# Binder changes against an Actinomycetes CBS domain protein

The binder covered a patch of short helices and loops on a CBS domain-containing protein from Actinomycetes. The patch offered a tyrosine ring among serines and threonines, with arginines and glutamates nearby. Every effect on binding described here came from a calculation on a modelled structure, and nothing was measured.

Target sequence: MDTRIADTWGTDGRTASPGLAWRQLSEVMSAPVRCVETSATLGEALGVMVRDRLRHLVVTDEGGRCVGVLADRSVVAAWATEPTSLTYRRVSSVLDRTPAVVAAEAAVVDAARLMRTECVDAVAVVDARGVAVGIVTGSDLVALLAR

Starting binder sequence: GKYKEVPLSFEEKENEEYKIYINEFLLKDKGFEGILKKEIYRDKKNKTKPDKAKVYIGGKLVEEFDDADEFWNQLFEGKLSPEIRNELFKNSKQ

Predicted starting complex, target first:
């Protein structure tokens, strides 16, 4: 017979969904992900986004490892600055130097913090090999909170 | 440091080694302007090699990059490199 040891937080606390903040990303991420290679053109990437109705793509190197997340707004910004960007600019040219990636075992709060510190609205979720297994967007987090 | 780039022309060329993308812009920044030309060299044999970039102002080569992504990162951050800025200021008169 187990006597429950009182937990000041779990017993009577009403923290704003502490279970959500500490859930593993593997439990809430979107999968499977759509990917494009760093060498793809922005036009090719935008074509995938439009066809599949996606606002983000995981970006991979030639070894299949995730090196970042491409947002549709980054493609639009490149086009607005230089209209020919869709024709020739590579996806690598618009990626941040710090990849927006988190481990699948990390918590939802880690993704939210990365989004805030790097000013991005999506993060790729990767396994131990660095291969993307999912994606989490800011809107996904809002939707989870709205349930 | 924000400046304006007004598109003027775009051209694609190639030789045996490279596909070459050539963009020209009217570059405007507080009280001066000039022709900015961007040449992007893409290796035809190995698509994973970085593009190279050459940047010209007024027909003069002002910067080269072995990796064009470094060129794009400077412009995306809204800063002119010292070389580009210096070239633009040479033609400024009061």
């Amino acid at each position: 017979m187990d006597t429950r040891i009182a937990d000041t937080w779990g017993t009577d606390g009403r923290t704003a969904s502490p279970g959500l903040a500490w859930r593993q990303l593997s439990e809430v991420m979107s999968a499977p992900v759509r990917c494009v290679e760093t060498s793809a053109t922005l036009g090719e990437a935008l074509g995938v986004m439009v066809r599949d109705r996606l606002r983000h793509l995981v970006v991979t190197d030639e070894g299949g490892r995730c090196v970042g997340v491409l947002a549709d707004r980054s493609v639009v910004a490149a086009w607005a600055t230089e209209p020919t960007s869709l024709t020739y600019r590579r996806v690598s040219s618009v990626l941040d130097r710090t990849p927006a990636v988190v481990a699948a075992e990390a918590a939802v709060v880690d993704a939210a913090r990365l989004m805030r510190t790097e000013c991005v609205d999506a993060v790729a979720v990767v396994d131990a090999r660095g291969v993307a297994v999912g994606i989490v967007t800011g809107s996904d987090l809002v939707a989870l909170l709205a349930r | 440091g924000k400046y304006k780039e007004v598109p003027l022309s775009f051209e694609e060329k190639e030789n045996e080694e490279y596909k070459i993308y050539i963009n020209e812009f009217l570059l405007k920044d507080k009280g001066f302007e000039g022709i900015l030309k961007k040449e992007i060299y893409r290796d035809k044999k190995n698509k994973t090699k970085p593009d190279k970039a050459k940047v010209y102002i007024g027909g003069k080569l002002v910067e080269e990059f072995d990796d064009a992504d470094e060129f794009w990162n400077q412009l995306f951050e809204g800063k002119l490199s010292p070389e580009i800025r210096n070239e633009l200021f040479k033609n400024s008169k009061q």

The 94-residue minibinder met target Tyr88 and Glu82 with its strands, target Arg90 and Glu62 with a loop, and target Tyr88, Arg89, Ser92 and Ser93 with its first helix. Each trial was made from, and compared with, the best design so far, called the parent. Residues belong to the binder unless marked as the target's.

## The strands and helix around target Tyr88

Trial 1 changed Glu12 to Gln, Arg42 to Tyr and Lys49 to Tyr. Arg42, on the third strand, had hydrogen-bonded to the backbone of target Tyr88 and lain against target Arg90 despite their like charges. Glu12 on the first strand had only grazed target Thr87, as loop residue Lys49 had target Arg90. Predicted affinity fell, and the variant could not be placed reliably on the target. Losing the arginine's hydrogen bond was a plausible cause, although no change was tested alone.

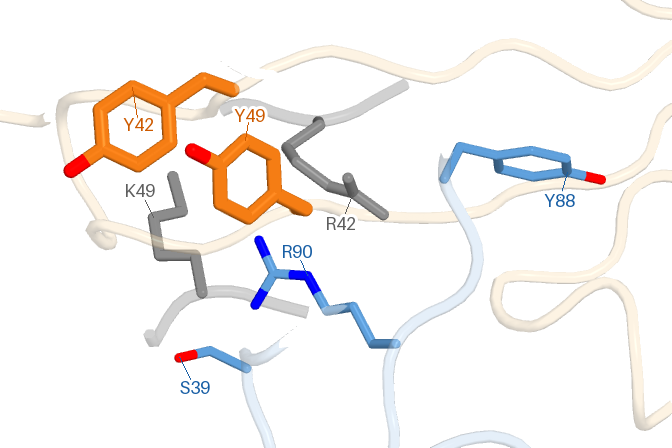
Arg42 to Tyr and Lys49 to Tyr are overlaid on the parent's pose near target Ser39, Tyr88 and Arg90, with old side chains gray, new ones orange and target residues blue. Each close-up shows one of several predicted models, with close polar atoms joined by dashes; only those that persist from model to model count as bonds in the text.

Trial 2 combined Phe25 to Val, Lys47 to Arg and Asp69 to Asn. Phe25 on the second strand had rested on target Glu82, and the loop backbone at Lys47 had hydrogen-bonded to target Arg90. In the helix, Asp69 had hydrogen-bonded to target Ser92 and touched target Ser93. The variant was a poorer predicted binder, with no dependable bound model. A neutral amide may have been a weaker partner for the serine hydroxyl, but the other changes could equally have been responsible.

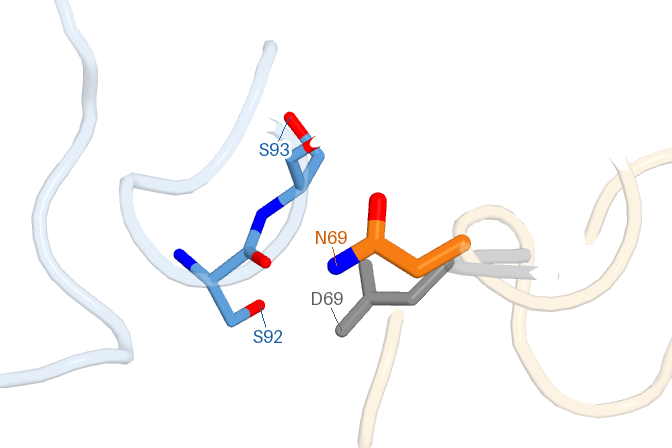
Asp69 to Asn is overlaid on the parent's pose beside target Ser92 and Ser93.

In trial 3, the changes were Phe10 to Met, Tyr21 to Leu and Trp72 to Gln, on the first strand, second strand and helix respectively. All the old rings had pressed against target Tyr88. Phe10 had also met target Thr84 and Thr87, and Trp72 target Arg89 and Ser93. This design was predicted to bind more weakly. Its placement was uncertain, but removing the rings together probably dismantled the pocket around the target's tyrosine.

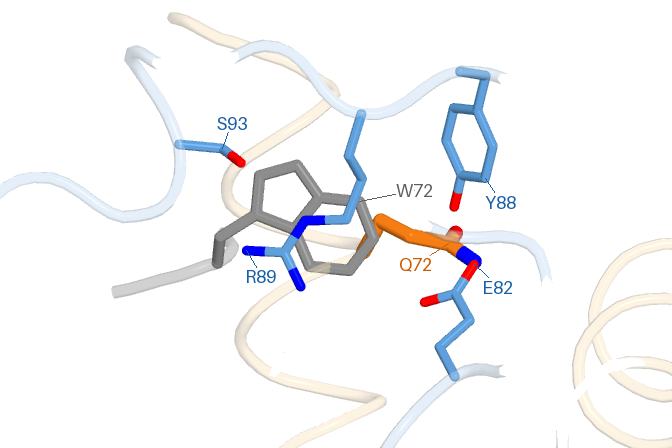
Trp72 to Gln is shown on the parent's pose with target Glu82, Tyr88, Arg89 and Ser93.

Trial 4 changed only Tyr21 to Ile, replacing a ring that had leaned on target Tyr88. The change was predicted to be harmful, and no trustworthy pose emerged. Isoleucine, like leucine, is hydrophobic but lacks the reach and flat face of tyrosine, which this position may have needed.

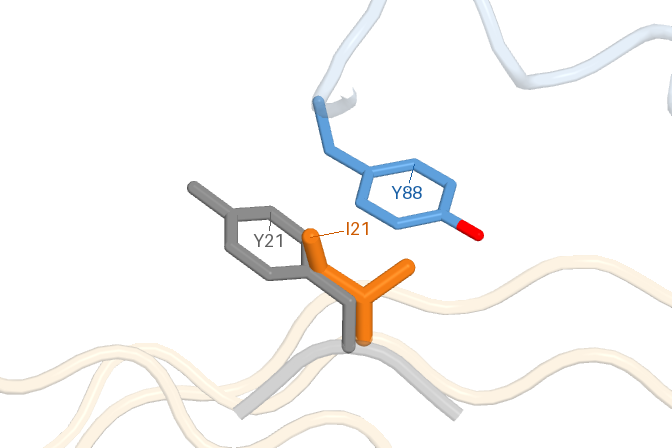
Tyr21 to Ile is overlaid on the parent's pose next to target Tyr88.

Trial 5 changed Phe32 to Lys, at a third-strand position that had made no lasting contact with the target. Predicted affinity rose sharply, and the variant became the parent. Lys32 made no lasting contact either. Elsewhere, Glu5 came to rest on target Thr81, while Phe10 left target Thr87, Phe25 left target Glu82, and Asn23 lost its hydrogen bond to target Thr84. These shifts did not explain the gain. If the site was exposed to solvent, a charged side chain may have suited the binder's fold better than a hydrophobic ring.

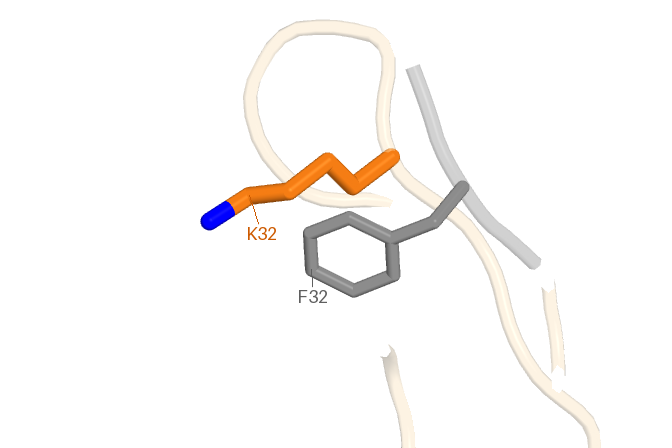
Phe32 to Lys is shown with the old binder laid onto the new pose and no target residue near enough to draw.

## The loop near target Arg90 and the adjoining pocket

Trial 6 brought together Phe10 to Ile, Glu12 to Met and Asp51 to Phe. Phe10 had lain against target Thr84 and Tyr88, Glu12 had brushed target Thr87, and Asp51 in the loop had formed a salt bridge with target Arg90. Predicted affinity was far lower, and the binding geometry was unresolved. Phenylalanine could not have kept the salt bridge, and isoleucine offered no ring to the target's tyrosine, so either loss may have contributed.

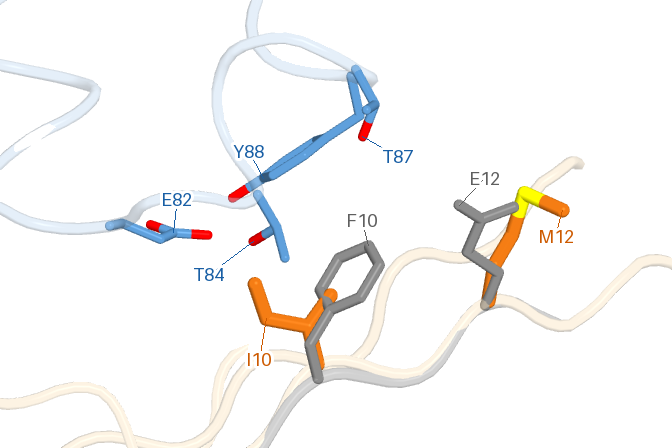
Phe10 to Ile and Glu12 to Met are overlaid on the parent's pose near target Glu82, Thr84, Thr87 and Tyr88.

Trial 7 changed Arg42 to His, Thr48 to Ser and Trp72 to Val. Arg42 had hydrogen-bonded to the backbone of target Tyr88, Thr48 in the loop had touched target Glu62, and Trp72 had covered target Tyr88, Arg89 and Ser93. The result was a much poorer predicted binder that could not be positioned with confidence. Histidine may have been too short to reach the backbone and valine too small to fill the ring's space, but their effects were not separated.

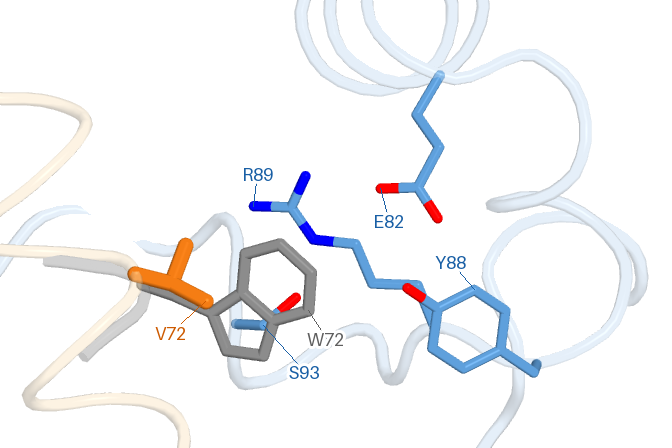
Trp72 to Val is shown on the parent's pose among target Glu82, Tyr88, Arg89 and Ser93.

In trial 8, Asp51 to Glu lengthened the acid that had paired with target Arg90. Predicted affinity fell steeply. Glu51 kept both the packing and the salt bridge, and only the contact between Asp69 and target Ser93 disappeared, which hardly accounted for so large a drop. The extra methylene may have strained the fit of the loop.

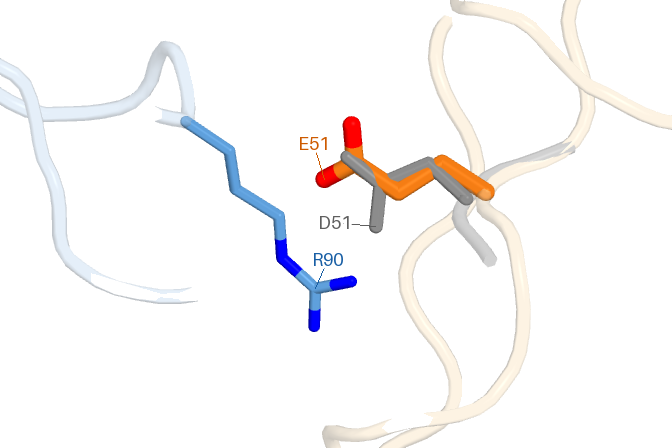
Asp51 to Glu is shown beside target Arg90.

Trial 9 tested Thr48 to Ser alone, removing a methyl group from the residue that had rested on target Glu62. Predicted affinity was about the same, and the parent was kept. Ser48 held that contact and added a hydrogen bond to the glutamate. Such a bond may gain little when it merely replaces bonds to water.

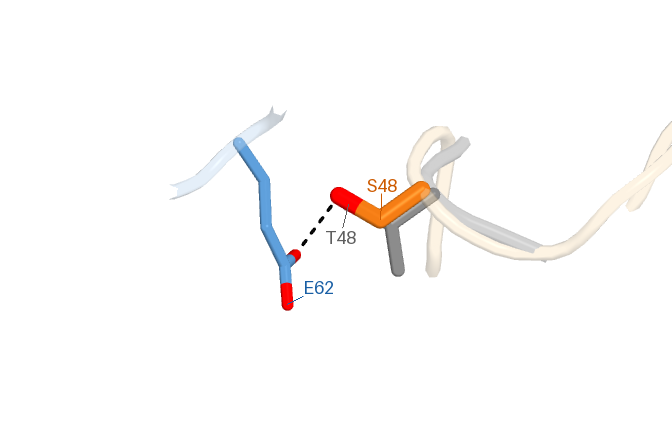
Thr48 to Ser is shown with target Glu62.

## The flanks near target Glu82, Arg89 and Arg97

Trial 10 changed Phe25 to Leu, where the ring had no persistent target contact in this parent. The change was predicted to be harmless but was not carried forward. Leu25 just reached target Glu82, and Lys38 gained a hydrogen bond to target Tyr88. An aromatic ring seemed unnecessary at this position.

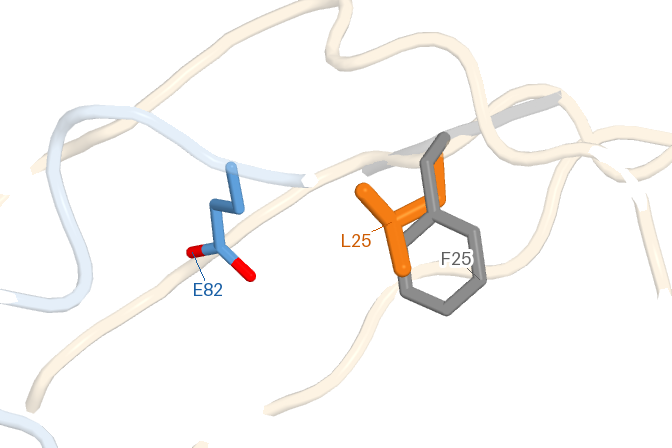
Phe25 to Leu is shown near target Glu82.

In trial 11, Glu77 to Lys reversed the charge of a helix residue that had formed a salt bridge with target Arg97. Predicted affinity hardly moved, so the parent stayed. Lys77 found no regular partner, Asn23 lost its hydrogen bond to target Glu82, and Asp69 left target Ser93, while Phe25 returned to target Glu82. The salt bridge had apparently contributed little.

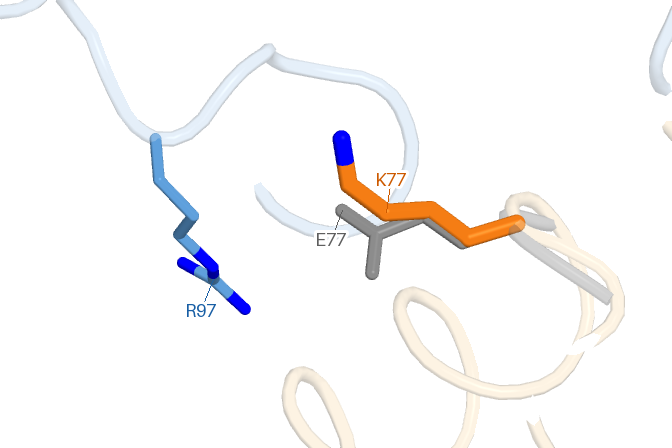
Glu77 to Lys is shown with target Arg97.

Trial 12 combined Glu5 to Ile, Phe25 to Leu and Phe76 to Asp. Glu5 on the first strand had touched target Thr81, whereas neither Phe25 nor helix residue Phe76 had consistently met the target. The variant was predicted to bind more tightly and became the parent. Ile5 lay against target Thr81, Leu25 settled on target Glu82, and Asp76 formed a salt bridge with target Arg89. Lys38 again hydrogen-bonded to target Tyr88, while Asn73 drew back from target Arg97. Since Leu25 alone had been neutral, the new charge pair or the more hydrophobic contact with the threonine probably helped, though neither was isolated.

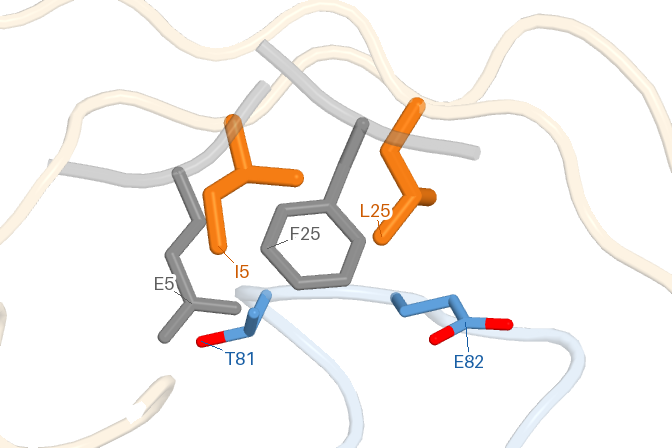
Glu5 to Ile and Phe25 to Leu are shown with target Thr81 and Glu82.

Trial 13 changed Asn73 to Glu, at a helix position that had only skimmed target Arg97. Predicted affinity was essentially unchanged, and Asn73 was retained. Glu73 did form a salt bridge with the arginine, suggesting once more that pairing with target Arg97 was worth little.

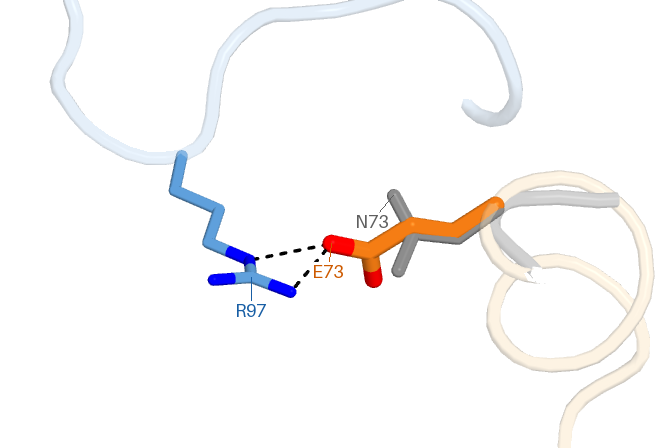
Asn73 to Glu is shown beside target Arg97.

## The first strand and the aromatic pocket

Trial 14 made the changes Phe10 to Tyr, Thr48 to Ser and Trp72 to Phe. Phe10 had contacted target Thr84 and Tyr88, Thr48 target Glu62, and Trp72 target Tyr88, Arg89 and Ser93. The variant was about as good a predicted binder as the parent, which it did not replace. The new side chains kept those contacts, although Asn23 lost a hydrogen bond to target Tyr88. Set beside the earlier nonaromatic replacements, this suggested that having rings at positions 10 and 72 mattered more than which rings they were.

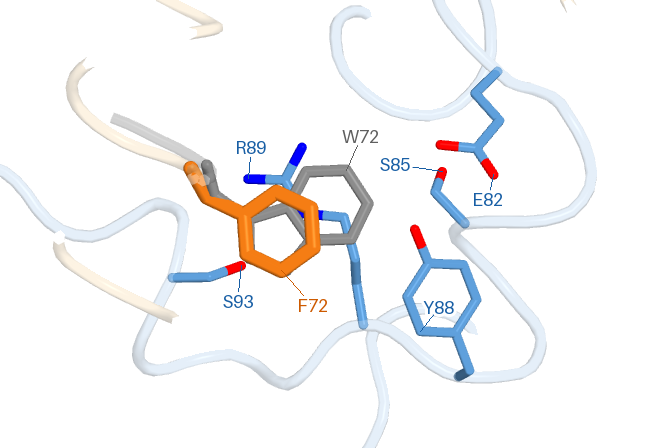
Trp72 to Phe is shown among target Glu82, Ser85, Tyr88, Arg89 and Ser93.

Trial 15 changed Pro7 to Leu on the first strand, where proline had lightly touched target Thr81 and Pro83. Predicted affinity held level, and the change was not kept. Leu7 grazed target Glu82 and Thr84 instead, probably trading one marginal fit for another.

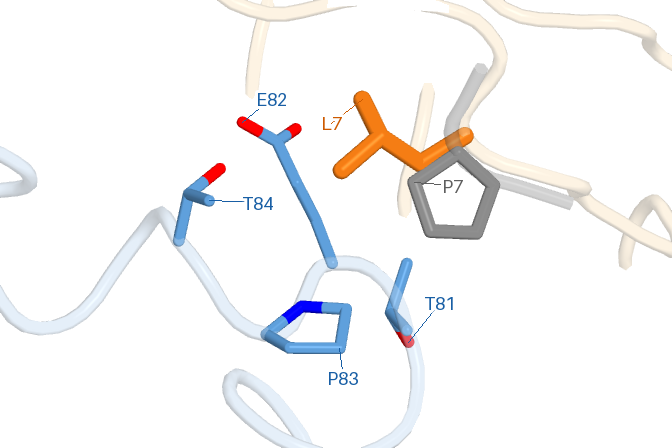
Pro7 to Leu is shown with target Thr81, Glu82, Pro83 and Thr84.

## The whole interface

The best design came from trial 12 and carried Glu5 to Ile, Phe25 to Leu, Phe32 to Lys and Phe76 to Asp. Its predicted affinity was far higher than that of the starting binder, and its interface was modelled with confidence.

Final binder sequence: GKYKIVPLSFEEKENEEYKIYINELLLKDKGKEGILKKEIYRDKKNKTKPDKAKVYIGGKLVEEFDDADEFWNQLDEGKLSPEIRNELFKNSKQ

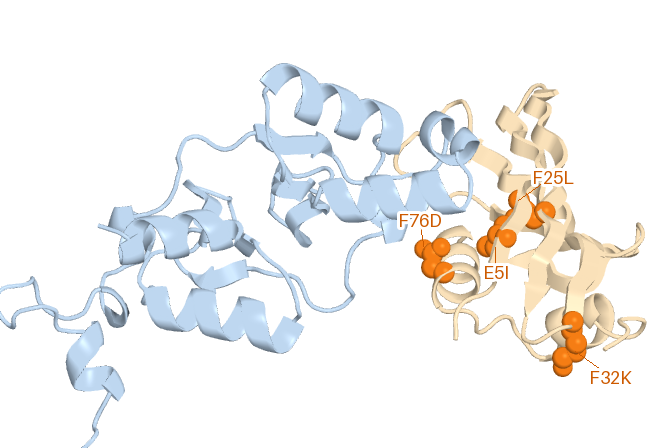
The final complex is shown with the target pale blue, the binder pale orange and the side chains that differ from the start as orange spheres.

The predictions favored enclosing target Tyr88 with aromatic side chains at positions 10, 21 and 72, alongside Ile40. In the best model, polar partners surrounded this pocket: Asn23 and Lys38 for target Glu82 and Tyr88, Arg42 for that tyrosine's backbone, and Asp69 for target Ser92. Target Arg90 was held by the loop backbone and by Asp51, where the shorter acid was strongly preferred. Lysine was much favored over phenylalanine at position 32, outside the contacts, and Ile5, Leu25 and Asp76 were favored as a set.

The predictions argued against an aliphatic residue at position 21 and a longer acid at 51. Less directly, through combined changes, they argued against removing the rings at 10 and 72 or replacing Arg42. Extra polar bonds to target Glu62 or Arg97 brought no predicted gain in affinity.